# Editing a nanobody against an Allobacillus repeat protein

The target is a tetratricopeptide repeat protein from Allobacillus: MEEQLNQAMTLRENGELNKSKSLLVELAEIYPFYASINYECAQSLMLVGKESEAVPYFEQALRLGLPSEALADTYIYLSQGYQVIGDQERAIEAFQKGNQLKQEQNKLEQHQRAVDANKVTE

The starting nanobody, numbered sequentially along its chain: QVQLQESGGGTVQPGGSLKLSCSAAPELNLADLSVGWFRQAPGQEREFVAGISRIRNPTYYADSVKGRFTISRDNAMNAVYLQMNSVKAEDTAVYYCAAHEVRRRGGKLSLKIYWGQGTQVTVSS

In silico complex, binder last:
């Protein structure tokens, strides 16, 4: 599994987007319970212009649990996918959720910078 | 709602063994689905434990349980099992069965996970 995932990432990096997507779709079918594989499969579908097909995989990654740092981007990708599907209500909800999460991330970063600055003035 | 039901949880001593079962109603044929086990300890996020794929039936495991746990299926009983051997205190958790359904209707893909209610496993002396 890890070797095939690395191969898919290398294919993406080299610009072979359809080959990378095909491998990730296969990996998601074999290993459906890994949030990371569902996420990367969805990203590859976005990269080849199949945004509507990416939506179920992003939704699955969220159901399985993604790290907090990936949540904001996932909701923004979902918003794009819902727009393509024509589901404006879900697109707006996902966009608002993604922006809320980005704002929370920015507040945490500003707090950490303030903490680090206080350490220097010690 | 289609139901998954876990059983076989309980208290087991460190180094001991326990077998968990996941059964489904007949309308949900586990033989055609990828099935997995997850667990959640208090104050922790739910984590993947083991899975058996519907595609060529490979089994796969979290690193923390490799060599100790075995997932298997019994199609006649419409059931999936988790054999837990050499259990450790860190295996204490609620264990959940999950079944993954893929639907294709008119070219549209839909993915769904059915979750069980959970069964408690406690590893203690």
């Amino acid at each position: 599994m890890e070797e095939q995932l690395n191969q898919a990432m290398t294919l993406r990096e080299n610009g072979e987007l359809n080959k990378s997507k095909s491998l990730l779709v296969e990996l998601a079918e074999i290993y459906p319970f890994y949030a990371s594989i569902n996420y990367e499969c969805a990203q590859s579908l976005m990269l080849v212009g199949k945004e509507s097909e990416a939506v179920p995989y992003f939704e699955q990654a969220l159901r399985l649990g993604l790290p907090s740092e990936a949540l904001a981007d996932t909701y923004i990708y979902l918003s794009q996918g819902y727009q393509v599907i024509g589901d404006q209500e879900r697109a707006i909800e996902a966009f608002q959720k993604g922006n809320q999460l980005k704002q929370e991330q920015n507040k945490l970063e500003q707090h950490q910078r303030a903490v680090d600055a206080n350490k220097v003035t010690e | 709602q289609v139901q998954l039901q876990e059983s076989g949880g309980g208290t087991v001593q460190p180094g001991g063994s326990l077998k968990l079962s996941c059964s489904a109603a007949p309308e949900l044929n586990l033989a055609d689905l990828s099935v997995g086990w997850f667990r959640q300890a208090p104050g922790q996020e739910r984590e993947f434990v083991a899975g058996i794929s519907r595609i060529r039936n490979p089994t796969y495991y979290a690193d923390s349980v490799k060599g100790r746990f075995t997932i298997s299926r019994d199609n006649a009983m419409n059931a999936v099992y988790l054999q837990m051997n050499s259990v450790k205190a860190e295996d204490t958790a609620v264990y959940y069965c999950a079944a993954h359904e893929v639907r294709r209707r008119g070219g549209k893909l839909s993915l769904k996970i059915y979750w069980g209610q959970g069964t408690q496993v406690t590893v203690s002396s």

Nothing here comes from a binding measurement, as every structure and effect is a prediction.

## The CDR3 loop

The first candidate combines S110T and K112R in CDR3, and predicted affinity is about unchanged. Neither serine nor threonine at 110 holds a steady contact. K112 only grazes the target's R63, and arginine finds no lasting partner, so these conservative swaps have little to disturb. The starting design remains the reference.

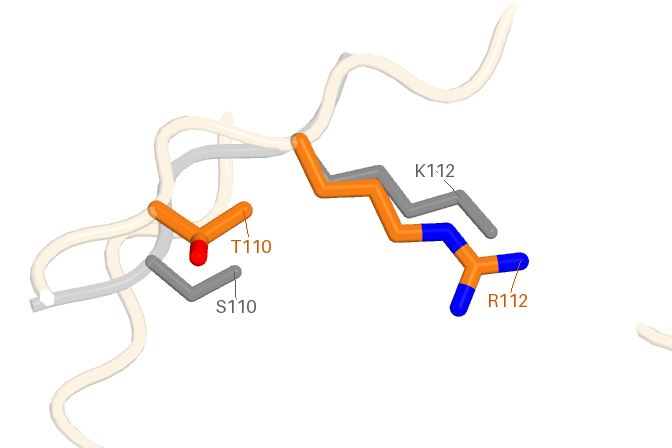
S110T and K112R, with old side chains gray and new ones orange; target residues, blue in these close-ups, are too distant to appear here. Each close-up shows one of several predicted models, with close polar atoms joined by dashes; only those that persist from model to model count as bonds in the text.

L111E, between those two positions, is expected to hurt badly. The leucine lies against the target's helical P56, Y57 and Q60, and its backbone hydrogen bonds to R63. With glutamate, the nanobody has no reliable placement. Burying a charge against proline and tyrosine rings is probably too costly.

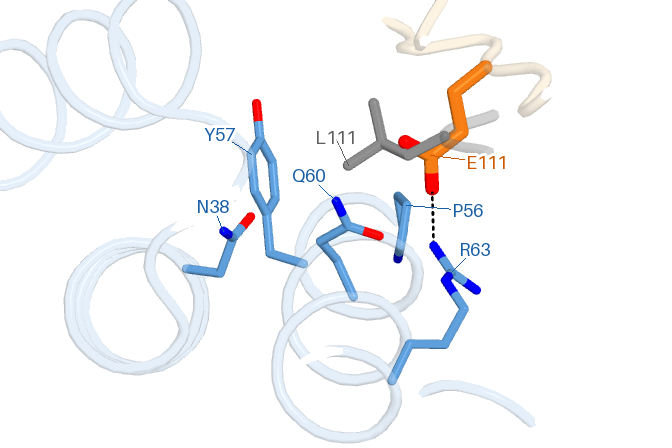
L111E beside the target's P56, Y57, Q60 and R63.

## CDR2 and its neighboring loops

With P58V in CDR2 and R103T in CDR3, predicted affinity is higher. The nanobody's P58 brushes the target's I30, whereas valine brushes Y31, and position 103 has no stable contact either way. The nanobody's S53 also loses its hydrogen bond to the backbone of target I30. These contacts do not explain the gain, and neither edit can take sole credit. Both enter the reference.

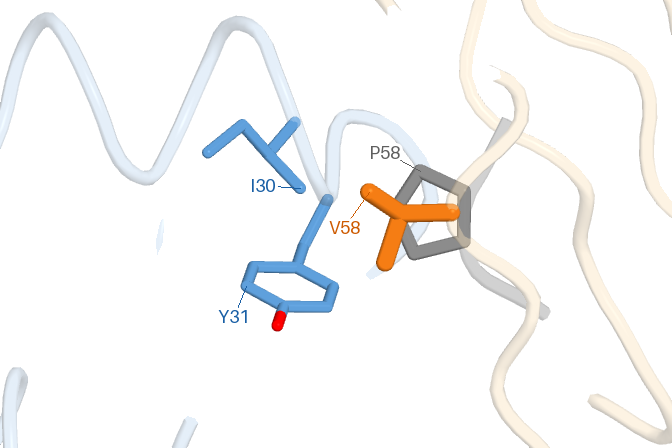
P58V near the target's I30 and Y31.

G36N in CDR1 plus Y60D in CDR2 gives much lower predicted affinity. The nanobody's G36 just reaches the target's F33, while its Y60 rests on the target's Y31 and Y34. The edited binder cannot be placed with confidence. Aspartate is a poor partner for those rings, and asparagine may crowd the space glycine leaves, so either could be responsible.

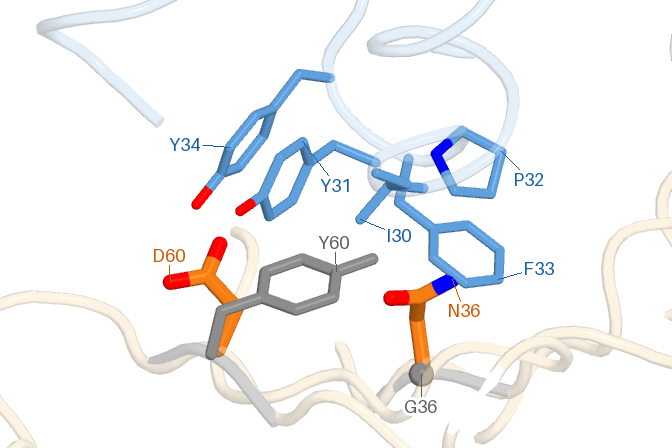
Y60D and G36N laid onto the reference pose, with target residues I30 through Y34.

## Along the target's helices and aromatic loop

Replacing two CDR3 leucines through L109P and L111N is expected to hurt severely. Both originally cover the target's P56 and Y57, and no convincing arrangement emerges without them. Proline restricts the backbone while asparagine brings a polar group to a greasy patch, though their effects cannot be separated here.

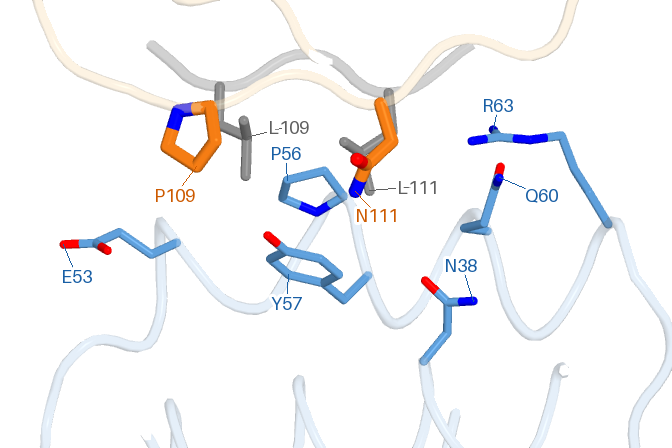
L109P and L111N near the target's E53, P56, Y57, Q60 and R63.

Predicted affinity is also far lower for S53I with Y60W, both in CDR2. In the reference, the serine sits against the target's I30 and the tyrosine against Y31 and Y34. Both replacements are larger, and the binding position becomes uncertain. Crowding beside this target loop is a plausible cause.

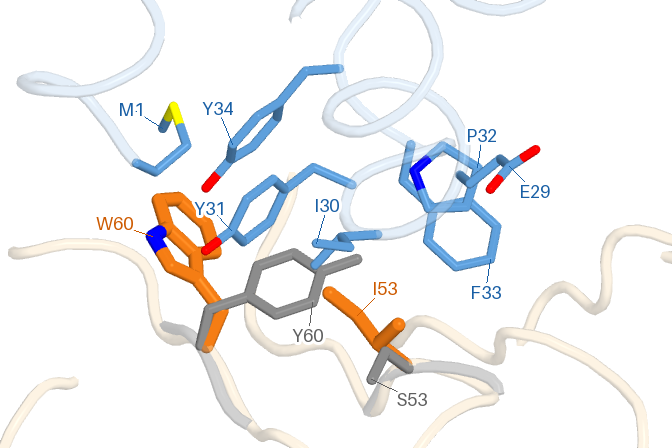
Y60W and S53I on the reference pose, beside the target's E29 through Y34.

I113K, toward the end of CDR3, is expected to do substantial harm. Isoleucine nestles against the target's Q60 and L64, but lysine yields no dependable model of the complex. Its positive charge probably suits neither the nonpolar L64 nor the target's nearby, equally positive R63.

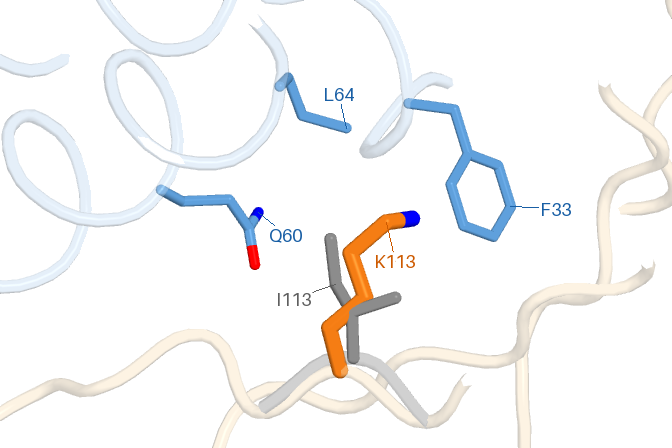
I113K laid onto the reference pose, with the target's F33, Q60 and L64.

Back at CDR3 position 111, L111Q leaves predicted affinity much lower. Leucine's fit against the target's P56, Y57 and Q60 again gives way to an unresolved placement. Glutamine is neutral, so charge alone is unlikely to explain the glutamate result. The patch seems to need a hydrophobic side chain.

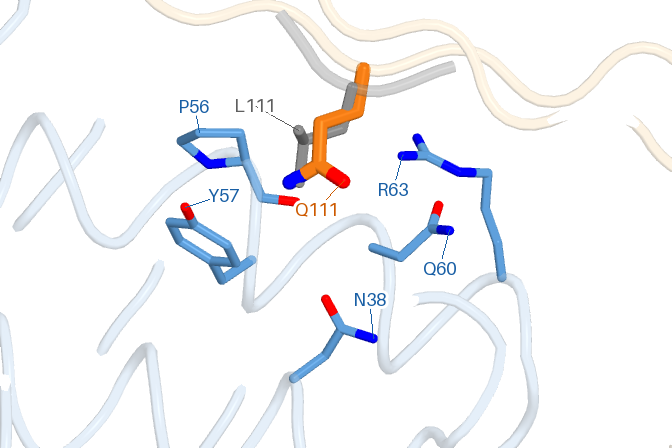
L111Q beside the target's P56, Y57, Q60 and R63.

The pairing of G36Y in CDR1 and I113V in CDR3 is expected to hurt greatly. Tyrosine adds a whole ring where glycine skims the target's F33, and valine shortens the side chain facing Q60 and L64. No trustworthy pose results. Both candidates that enlarge position 36 fare poorly, which hints at limited room, but each carries a second edit.

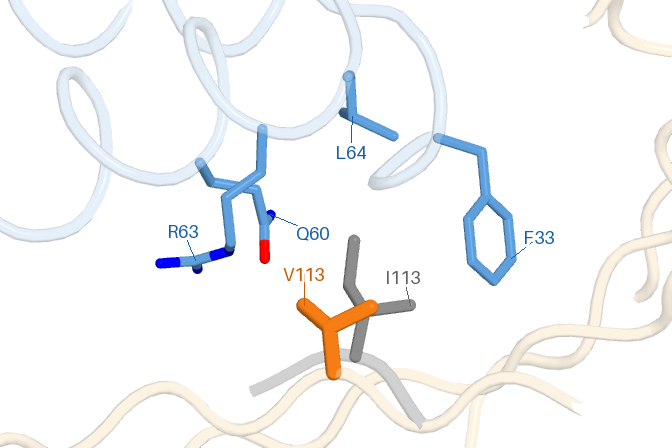
I113V on the reference pose, near the target's F33, Q60, R63 and L64.

S34N in CDR1 together with I113F in CDR3 is expected to help. The serine touches only the target's P32, while asparagine reaches F33 as well. Phenylalanine leaves the target's Q60 and L64 for R63, whose long, flat-tipped side chain can suit an aromatic ring.

The whole nanobody shifts, too. Its framework F38 trades the target's F33 for R63, its framework F48 trades Y34 for L64, and its S53 moves from I30 to P32. The gain may come from this reseating as much as from either side chain. The pair joins the reference.

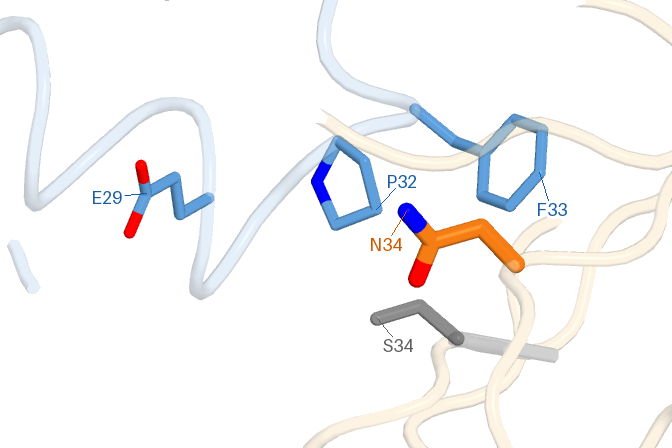
S34N next to the target's E29, P32 and F33.

## Where CDR2 and CDR3 meet the target's rings

Y60H in CDR2 with L111V in CDR3 leaves predicted affinity roughly level. The tyrosine now spans the target's Y31 through Y34, whereas histidine keeps F33 and Y34 and hydrogen bonds to the latter. Valine retains the target's P56 but gives up Y57. Elsewhere, the nanobody's V58 gains the target's Y31 and its I55 loses I30. Gains and losses may cancel, and the reference stays.

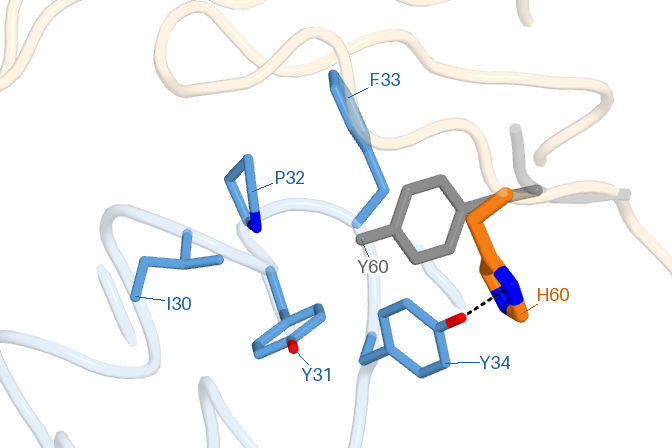
Y60H beside the target's I30 through Y34.

For L111F alone, predicted affinity is higher. In the shifted pose, this CDR3 leucine covers the target's P56 and Y57, and phenylalanine extends the coverage to Q60. A broader nonpolar face probably fills the patch more fully, consistent with valine being tolerated and polar replacements faring poorly. F111 is carried into the reference.

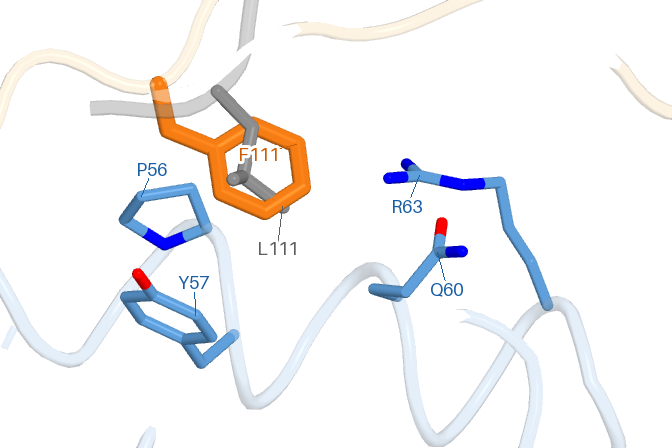
L111F against the target's P56, Y57, Q60 and R63.

Y60L in CDR2 and L109I in CDR3 are together expected to make little difference. Leucine at 60 keeps the target's F33 and Y34 but lets go of Y31, which the nanobody's V58 picks up. The nanobody's R56 also gains the target's I30. Isoleucine at 109 preserves leucine's contacts with the target's V25, L45, E53 and Y57, including a backbone hydrogen bond to E53. Similar hydrophobic bulk appears sufficient there, and the reference is unchanged.

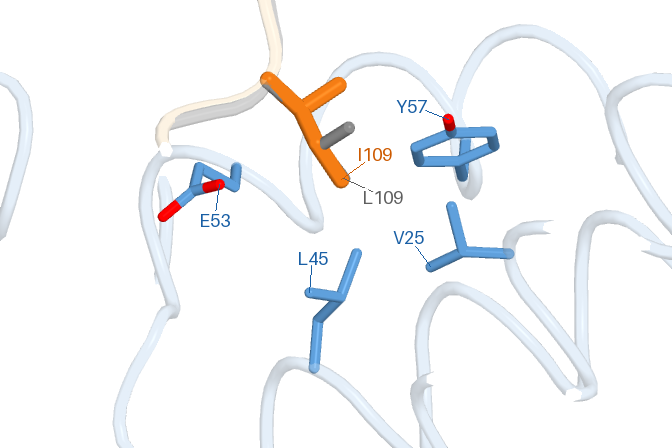
L109I among the target's V25, L45, E53 and Y57.

G51Y in CDR2 is expected to hurt a great deal. Glycine makes only glancing contact with the target's F33, and the tyrosine version settles into no clear binding position. Although another ring might seem a natural partner for F33, there is probably no room for one here.

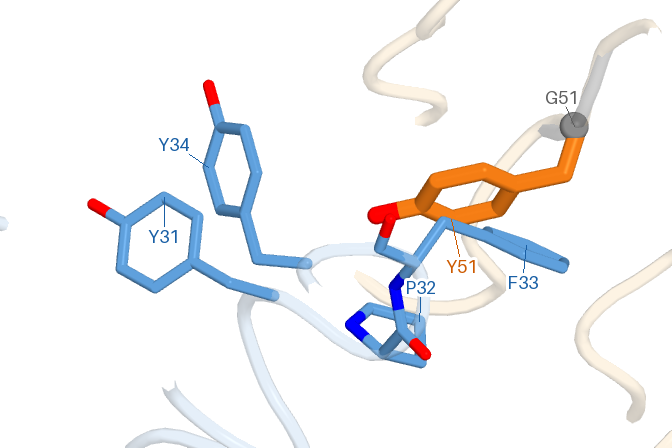
G51Y laid onto the reference pose, beside the target's Y31 through Y34.

## The helical pocket and nearby surfaces

With the CDR3 edit L109A, predicted affinity is far lower. Alanine still touches the target's Y57, but loses V25, L45 and E53, along with the backbone hydrogen bond. Given the isoleucine result, the likely explanation is that a bulky hydrophobic side chain fills this pocket and holds the loop in place, while a methyl group falls short.

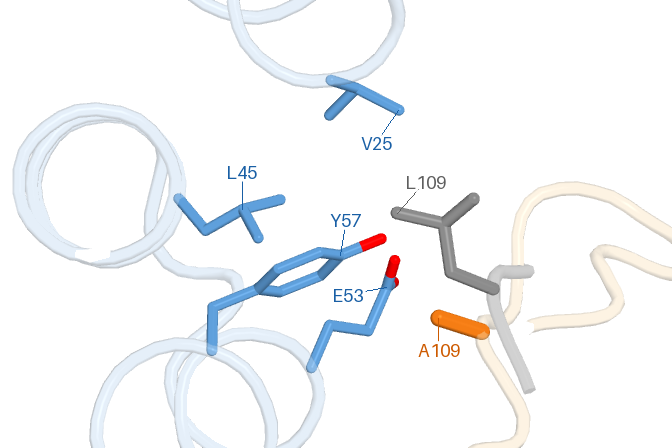
L109A with the target's V25, L45, E53 and Y57.

Combining I52F in CDR2 with R104N in CDR3 is expected to hurt heavily. The isoleucine has only marginal contact with the target's F33, while the arginine forms a salt bridge with E29. The new complex cannot be modelled reliably. Neutral asparagine cannot replace that charge pairing, but the larger ring at 52 could also disrupt the nanobody's own packing.

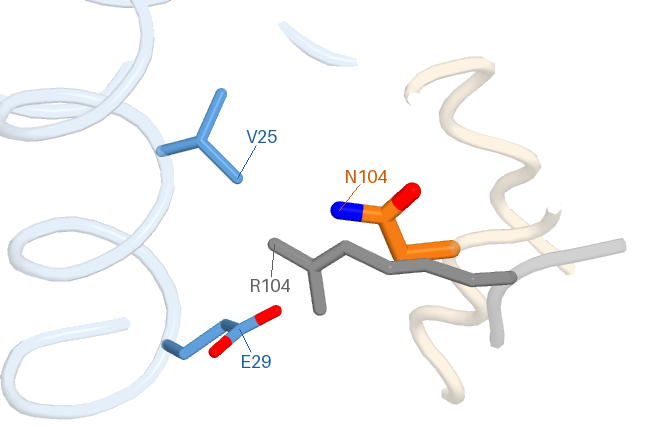
R104N on the reference pose, near the target's V25 and E29.

Y60R in CDR2 alongside F113W in CDR3 makes predicted affinity much lower. Arginine keeps the target's F33 and Y34 and hydrogen bonds to the F33 backbone, leaving Y31 to the nanobody's V58. Tryptophan adds the target's Q60 to R63. Farther away, however, the nanobody's R104 loses its salt bridge to target E29, and its L109 loses the target's V25 and L45. Those losses probably outweigh the local gains, though which edit causes them is unclear.

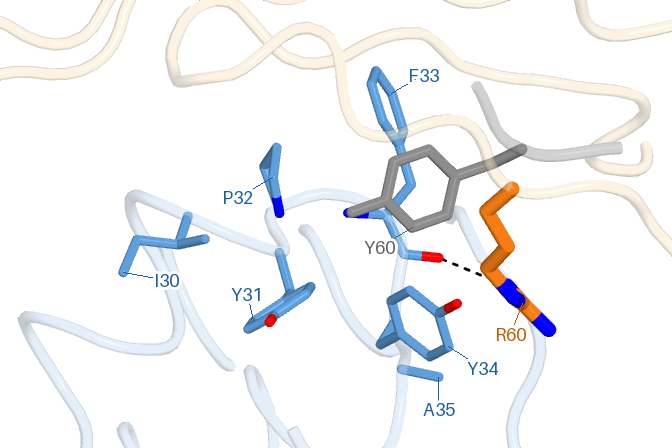
Y60R beside the target's I30 through A35.

## What this target asks of a binder

The best design carries S34N, P58V, R103T, L111F and I113F. It has a confidently modelled interface and far higher predicted affinity than the start: QVQLQESGGGTVQPGGSLKLSCSAAPELNLADLNVGWFRQAPGQEREFVAGISRIRNVTYYADSVKGRFTISRDNAMNAVYLQMNSVKAEDTAVYYCAAHEVTRRGGKLSFKFYWGQGTQVTVSS

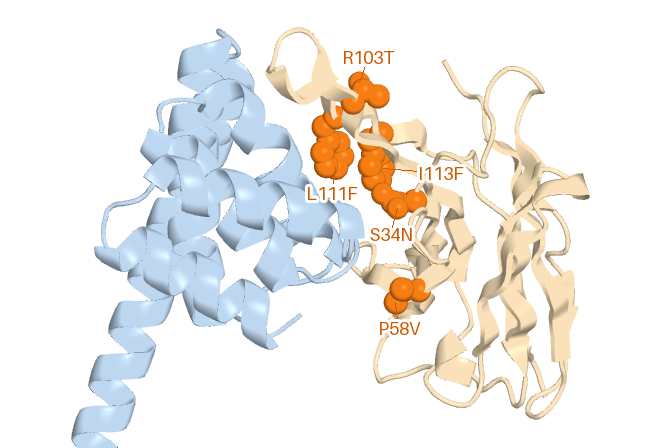
The final complex, with the target pale blue, the nanobody pale orange and side chains that differ from the start as orange spheres.

The predictions favor a hydrophobic CDR3 lying along the target's helices. Binder position 109 needs leucine or isoleucine in the pocket formed by the target's V25, L45, E53 and Y57. Position 111 does best with phenylalanine over the target's P56, Y57 and Q60. Phenylalanine at 113, introduced together with N34, meets the target's R63, as do framework F38 and W115.

On the target's aromatic loop, the predictions favor keeping the binder's N34 against P32 and F33, and its framework F48 against F33 and L64. Binder position 60 suits tyrosine, with histidine and leucine tolerated in paired edits. Keeping R104 opposite the target's E29 also looks prudent, although no single edit tests it.

The clearest things to avoid are polar or charged side chains at binder position 111, lysine at 113, alanine at 109 and a bulky replacement for G51. Enlarging G36 is suspect too. An extra local contact is unlikely to pay if it pulls the binder's L109 away from its pocket.